Engineer: The target is a DinB-like domain-containing protein: MERAQLVKHLMGGEAFMPIDKVLKEVSFDKIGERLHGLPYSFYEVFYHITYTQKDILDYITLDDYKTPKWPEGYWDKKRSPKTKEEWEELKSNFFKERQDLAAYILNENNDLNKPVKNSEDHTLLRELLLVVEHNAYHTGQLILLLRLLGDH

The starting nanobody, numbered sequentially along its chain, is: QVQLQESGGGLVQAGGSLRLSCAASGTIGAMDAMGWYRQAPGKEREFVATITSRGGPDYADSVKGRFTISRDNAKNTVYLQMNSLKPEDTAVYYCAVREDGYYSPESTYTYWGQGTQVTVSS

Folding the sequences together gives this model.
Amino acid sequence: MERAQLVKHLMGGEAFMPIDKVLKEVSFDKIGERLHGLPYSFYEVFYHITYTQKDILDYITLDDYKTPKWPEGYWDKKRSPKTKEEWEELKSNFFKERQDLAAYILNENNDLNKPVKNSEDHTLLRELLLVVEHNAYHTGQLILLLRLLGDH
Amino acid sequence: QVQLQESGGGLVQAGGSLRLSCAASGTIGAMDAMGWYRQAPGKEREFVATITSRGGPDYADSVKGRFTISRDNAKNTVYLQMNSLKPEDTAVYYCAVREDGYYSPESTYTYWGQGTQVTVSS
Repeated sequence: MERAQLVKHLMGGEAFMPIDKVLKEVSFDKIGERLHGLPYSFYEVFYHITYTQKDILDYITLDDYKTPKWPEGYWDKKRSPKTKEEWEELKSNFFKERQDLAAYILNENNDLNKPVKNSEDHTLLRELLLVVEHNAYHTGQLILLLRLLGDH
Repeated sequence: QVQLQESGGGLVQAGGSLRLSCAASGTIGAMDAMGWYRQAPGKEREFVATITSRGGPDYADSVKGRFTISRDNAKNTVYLQMNSLKPEDTAVYYCAVREDGYYSPESTYTYWGQGTQVTVSS
């Protein structure tokens, strides 16, 4: 069934290590390091994943959606969270967003082939595939960062 | 990978209107911004307007209320409706596409059109 398969791909792990394992392996004290002249840290990439996932969810579901300033609005201003609690909250937000997306996909009243609430042409299927693609791309980036940090 | 084709420039009297078009070909990501910049003789290129595939138009203060940007995602085309034109709007208008920032905001890549002349006579 298409909807169950889409949810499996949203969760990850069908072809490579899921982000869930990547997040368990990274050390909090290393997440703010920008290595080898790279213009981002593990934290910055994960923030971007989470923000973009939330933005897509909002684009699909909110009545009063406002487009963030692109690209700057999709990235945090800081290289690391201020506290461990802030880091845990960011991870919690990611998983909550993913669960909300999964619930939206599994609700058969949401037509995969119709434009989402805030678009005349972007279908729900297109937006879901975008989340899957974007999360996969950046999870690969996070895995490379783990290896560079010595955590993988 | 992105090619830009601009049209719609010309000579117009103050108070008049012009509509610029820019068609983009090639692969454009969902998060790309399309927009317009302009450069008057002896001045630096300045921002005019931008819009993403999701909407969200943004304007320079000098053109708010007079210019309207819109986008046709199916045609990968951005439009700039310029009303109440003033002599100070005279410039070469450049179409621009900003590609997805795969690494960070600093890693975005901008493609530029060749420019179209807009001349507003008093």

Analyst: Every structure and outcome here is a computational prediction, not a measurement.

Engineer: The first round is M31F/Y103I. In the binder's CDR1, M31 touches target W70 and Y74; in CDR3, Y103 rests on target Y40.

Analyst: The pair is superior by the score and becomes the working design. F31 keeps a backbone hydrogen bond to W70 and packs against target T52, W70 and L130. I103 adds target W75, H138 and Q141. Broader nonpolar packing probably helps, though either substitution could be responsible.

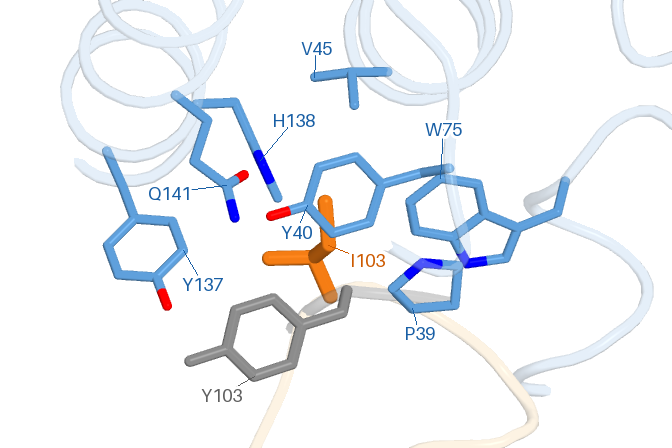
Y103I near target Y40, W75, H138 and Q141, with the old side chain gray, the new one orange and target residues blue. Throughout, dashed lines are the polar contacts of just the one model drawn; the discussion ignores those that don't recur across predictions.

Engineer: What about G29F/D32N/S104D? G29 has no stable contact, D32 grazes target W70, and S104 brushes target P39 and W75.

Analyst: By the score this is superior, so all three carry forward. The CDR1 pair gains no contacts, while D104 settles against target P39 and Y40. That may help, but the credit cannot be divided.

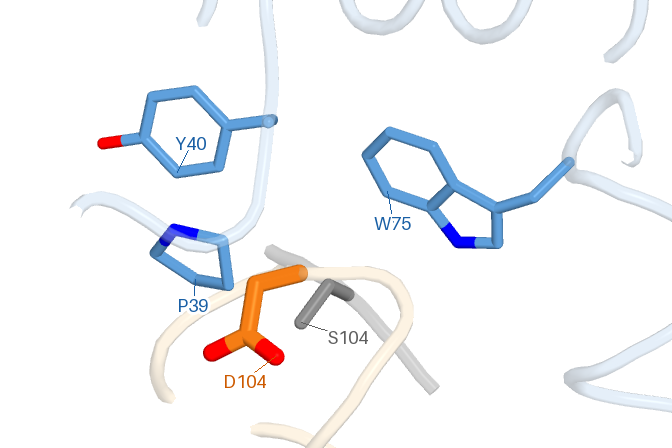
S104D beside target P39, Y40 and W75.

Engineer: Next is F31N/D58V. F31 now lies against target T52, I56 and W70, and D58 in CDR2 forms a salt bridge with target K69.

Analyst: It is far inferior by the score, with no reliable placement on the target. Losing either the ring or the charge pair could explain it.

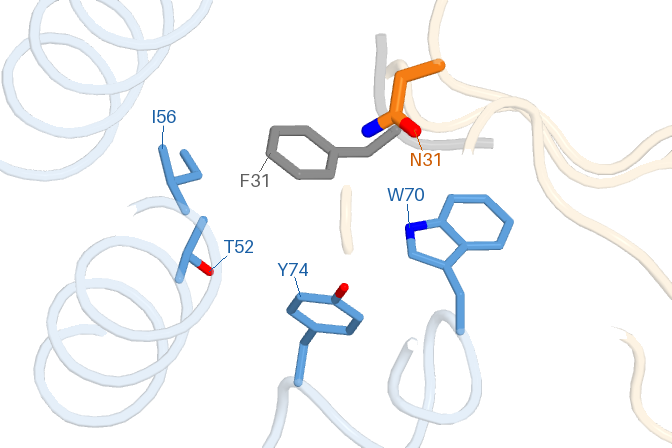
F31N among target T52, I56, W70 and Y74.

Engineer: And R54I/R98G/I103L? In CDR2, R54 makes salt bridges with target D55 and E127, packs against Y59, and hydrogen-bonds to Y65 and, through the backbone, T67. In CDR3, R98 pairs with target E72 and touches P71, while I103 now meets target Y137 and H138.

Analyst: The score rates it far inferior, and the complex is uncertain. Removing two arginines that face acidic residues seems likelier to matter than exchanging similar hydrophobic side chains.

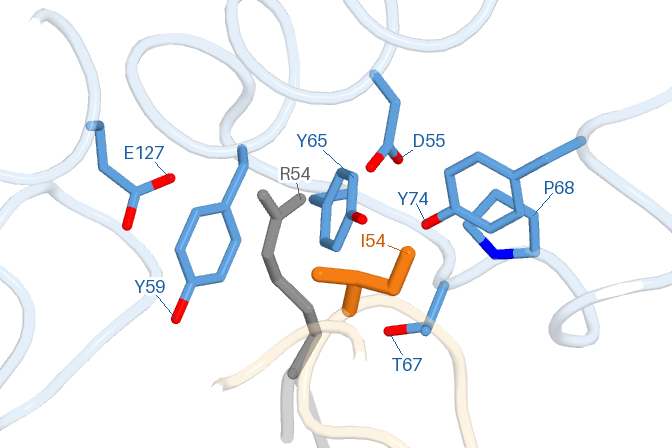
R54I, laid onto the earlier design's pose, near target D55, Y59, Y65 and E127.

Engineer: What does R54V do alone, at that same site between target D55 and E127?

Analyst: It too is far inferior by the score, with no dependable pose. This isolates position 54: a short, neutral valine presumably cannot replace arginine's reach, charge and hydrogen bonding.

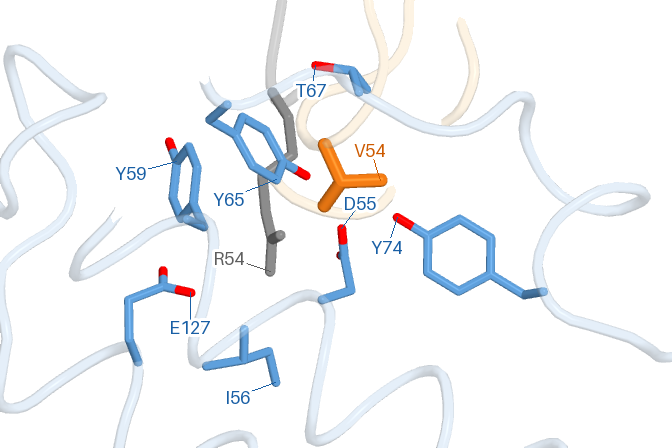
R54V, laid onto the earlier design's pose, near target D55, Y65 and E127.

Engineer: Take I103W/P105I in CDR3. I103 touches target Y137 and H138, and P105 sits against target P39, Y40 and W75.

Analyst: That comes out inferior by the score. W103 retains only H138, and I105 touches only target E72. Binder R54 also loses its hydrogen bond to Y65 and approaches the positive target R126. The bulkier pair may shift the binder.

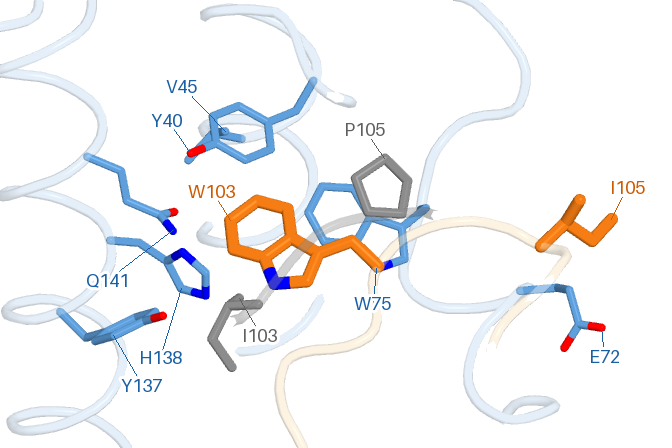
I103W/P105I near target Y40, E72, W75 and H138, with the old binder laid onto the new pose.

Engineer: Then R54T/Y102Q? R54 has its two salt bridges, and Y102 in CDR3 currently makes no lasting contact.

Analyst: Far inferior by the score, and no convincing complex forms. Threonine is polar but short and uncharged, so the loss of R54 could be enough.

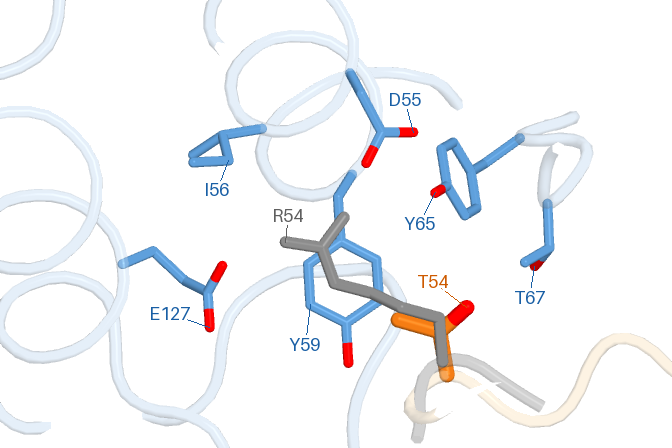
R54T, laid onto the earlier design's pose, near target D55, Y59 and E127.

Engineer: Consider F31Y/G55A/R98K. F31 occupies the patch by target W70, binder G55 skims target T67, and R98 pairs with target E72.

Analyst: The score puts it far inferior, without a trustworthy pose. An added hydroxyl, a less flexible backbone or lysine's different geometry could each be the cause.

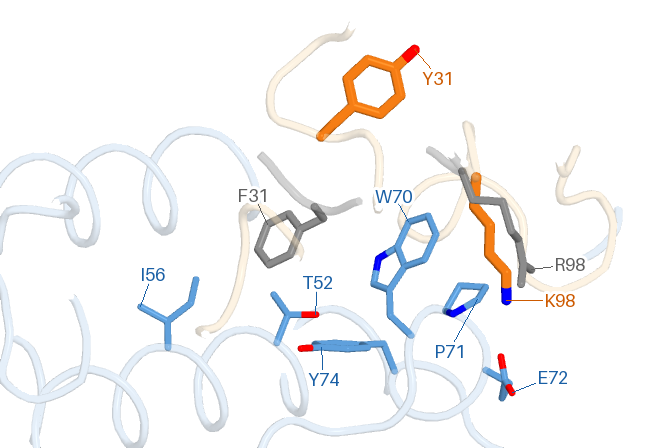
F31Y and R98K near target T52, W70, P71 and E72.

Engineer: How about G101I/D104S in CDR3? G101 just reaches target Y137, and D104 rests on target P39 and Y40.

Analyst: It is about level by the score, so the working design stays. I101 finds no steady partner, and S104 keeps P39. Aspartate looks dispensable at 104, unless the two effects cancel.

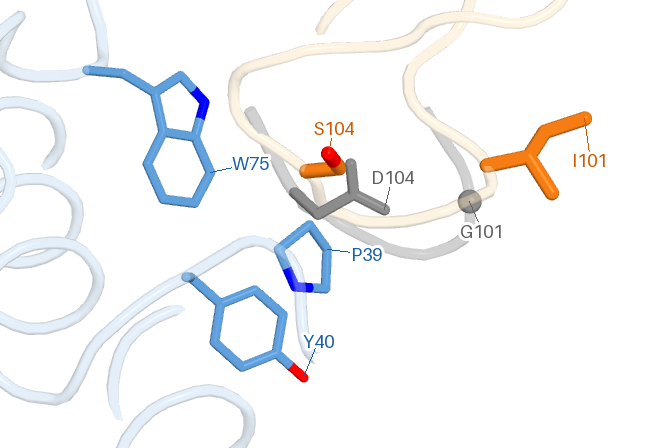
D104S and G101I, with target P39, Y40 and W75.

Engineer: Now F31D/N32D/R54K. F31 packs against target W70, N32 grazes it, and R54 bridges target D55 and E127.

Analyst: This is far inferior by the score, with its placement unresolved. Aspartate likely suits the largely nonpolar patch poorly, and lysine offers fewer hydrogen bonds than arginine, but neither is tested alone.

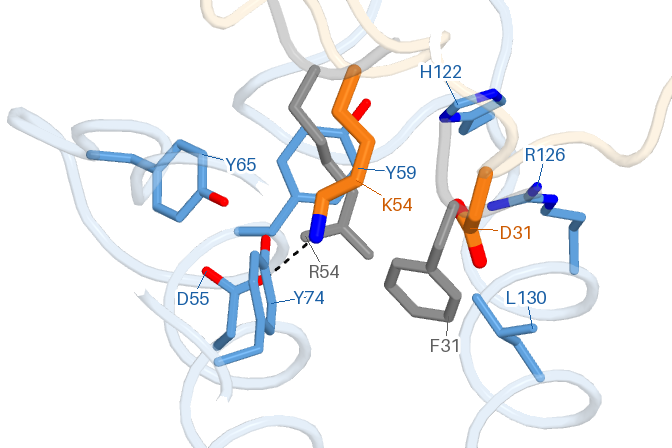
R54K and F31D, with target D55, Y59, Y65 and L130.

Engineer: What of A33F, where the CDR1 alanine lies against target W70?

Analyst: By the score it is far inferior, and no credible pose emerges. There is probably room for a methyl group but not a ring.

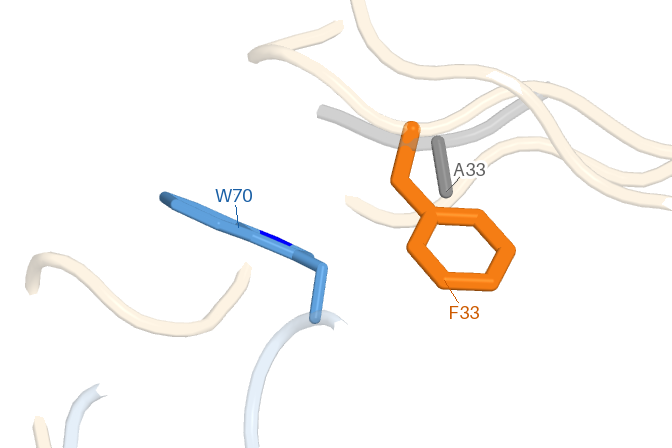
A33F next to target W70.

Engineer: And F31L alone, replacing the ring that touches target T52, I56 and W70?

Analyst: It ranks as inferior by the score. L31 contacts only target L130. Being hydrophobic seems insufficient here; phenylalanine's broad, flat shape probably matters.

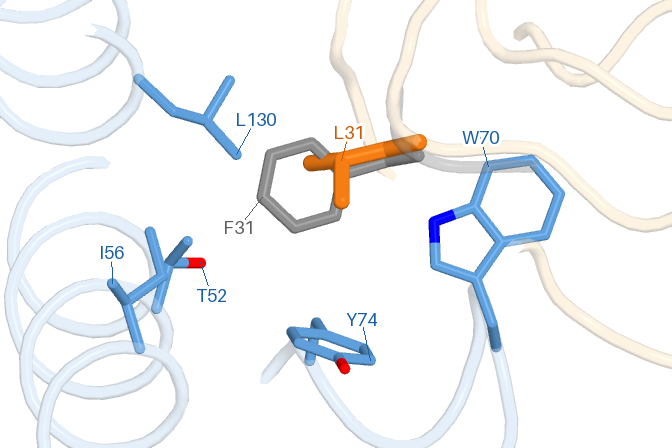
F31L among target T52, I56, W70 and L130.

Engineer: F31T/G101S changes that same ring, plus the glycine brushing target Y137.

Analyst: The result is inferior by the score. T31 hardly reaches W70, S101 has no stable contact, and binder A30 loses target L130. Threonine likely leaves the patch underfilled.

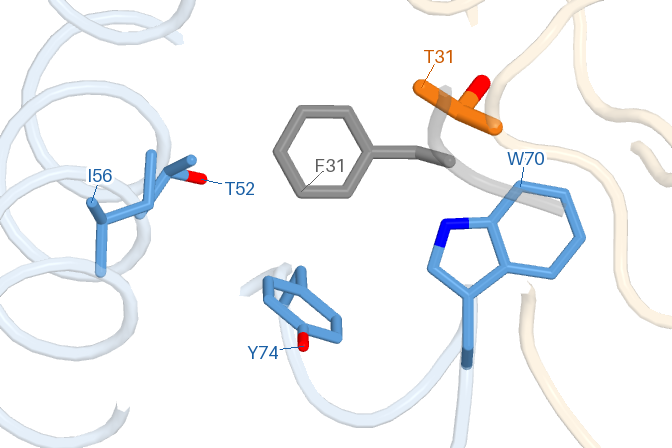
F31T near target T52, I56 and W70.

Engineer: What about A30V/F31I? A30 rests on target L130, and F31 on target T52, I56 and W70.

Analyst: The score again says inferior. Neither new residue holds a contact, although binder N32 now packs against W70. Two side chains that branch close to the backbone may fit this loop poorly.

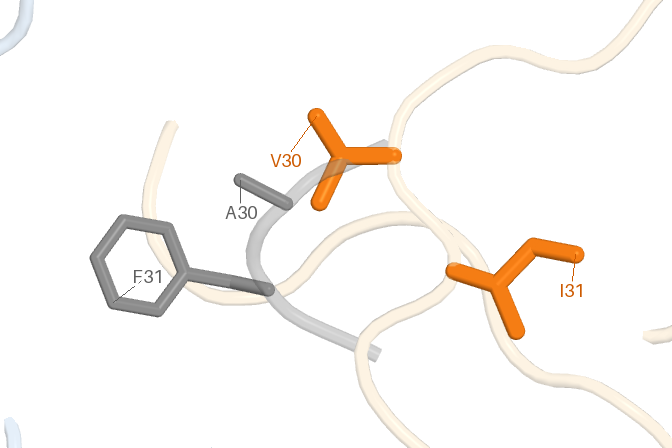
F31I/A30V, with the old binder laid onto the new pose and no target residue close enough to draw.

Engineer: Next comes P105L, at the proline touching target P39, Y40 and W75.

Analyst: It is superior by the score and joins the working design. L105 packs against target P71, E72 and W75, and binder I103 gains target H48. Leucine's reach or a freer backbone may seat CDR3 better. Isoleucine here was accompanied by W103, so the two cannot be compared directly.

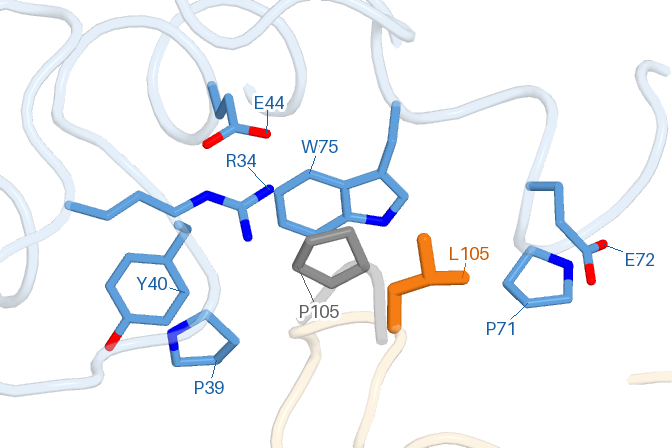
P105L with target P39, Y40, P71, E72 and W75.

Engineer: And A30D/R98I? A30 touches target L130, while R98 lies along target W70 and P71 and pairs with E72.

Analyst: That is far inferior by the score, and the docking is unreliable. It puts a charge beside a leucine and removes a salt bridge, either of which could hurt.

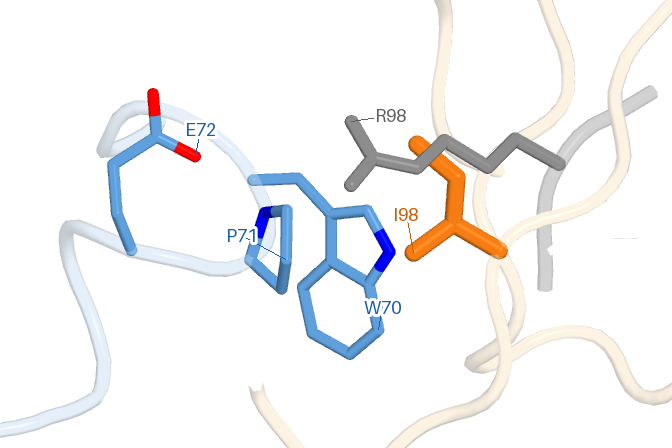
R98I near target W70, P71 and E72.

Engineer: What happens with Y102S? Y102 now makes a backbone hydrogen bond with target Y137.

Analyst: By the score, serine is inferior. It only brushes Y137, and binder F31 loses target I56, though binder T108 gains target P71. The tyrosine may help hold the loop in position for that bond.

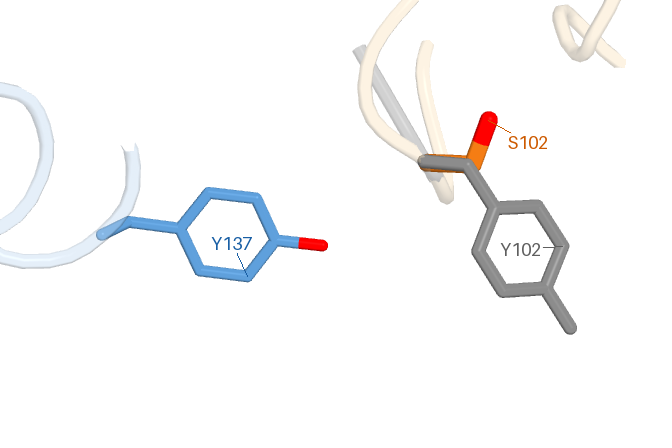
Y102S beside target Y137.

Engineer: Then S53H/T108V. S53 in CDR2 lightly touches target Y59 and H122, and T108 in CDR3 grazes target P71.

Analyst: This is far superior by the score and becomes the working design. H53 packs against target W70 and Y74 and hydrogen-bonds to Y74, while V108 still only grazes P71. Binder F31 trades target I56 for H134. R54 exchanges its backbone bond to target T67 for packing and nears R126, and binder T52 loses T67. Histidine, both aromatic and polar, is the likelier contributor, although it is never tested alone.

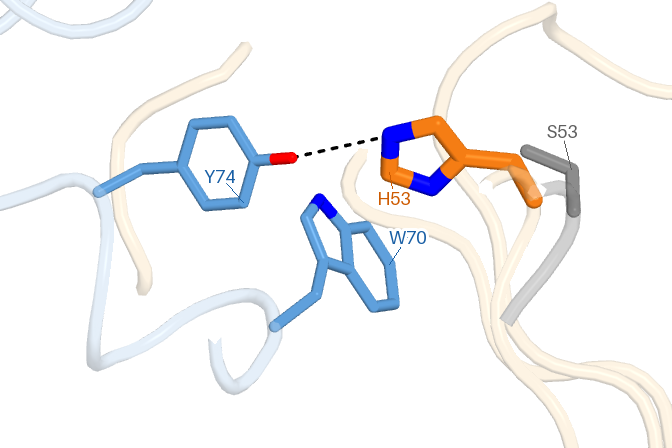
S53H beside target W70 and Y74.

Engineer: Which design is best overall?

Analyst: That one, carrying G29F/M31F/D32N/S53H/Y103I/S104D/P105L/T108V. It is far superior to the start by the score, with a confidently predicted interface.

Its sequence is: QVQLQESGGGLVQAGGSLRLSCAASGTIFAFNAMGWYRQAPGKEREFVATITHRGGPDYADSVKGRFTISRDNAKNTVYLQMNSLKPEDTAVYYCAVREDGYIDLESVYTYWGQGTQVTVSS

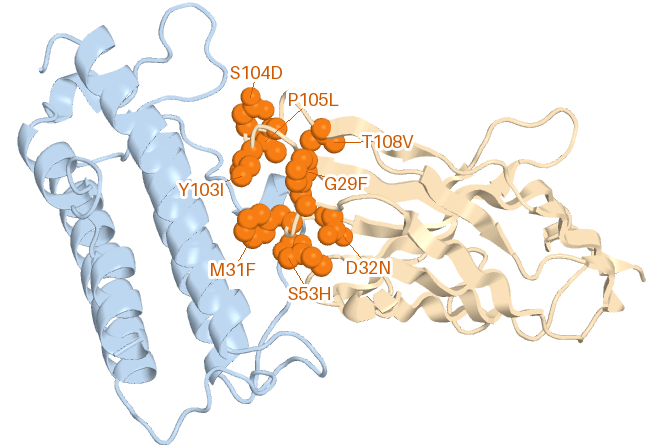
The final complex, with the target pale blue, the binder pale orange and side chains that differ from the start as orange spheres.

Engineer: So what does this target want from a binder?

Analyst: The predictions favor close packing around target W70: phenylalanine at binder position 31, a small alanine at 33, and probably histidine at 53, which also reaches target Y74. They favor arginine at 54 to bridge target D55 and E127. Arginine at 98, facing target E72, looks worth keeping, though it only changes in combinations. In CDR3, they favor tyrosine at 102 by target Y137, leucine at 105 against P71 and W75, and probably isoleucine at 103 against H48, Y137 and H138.

To preserve predicted binding, avoid replacing R54, putting a bulky residue at 33, or giving up F31 or Y102 for smaller side chains.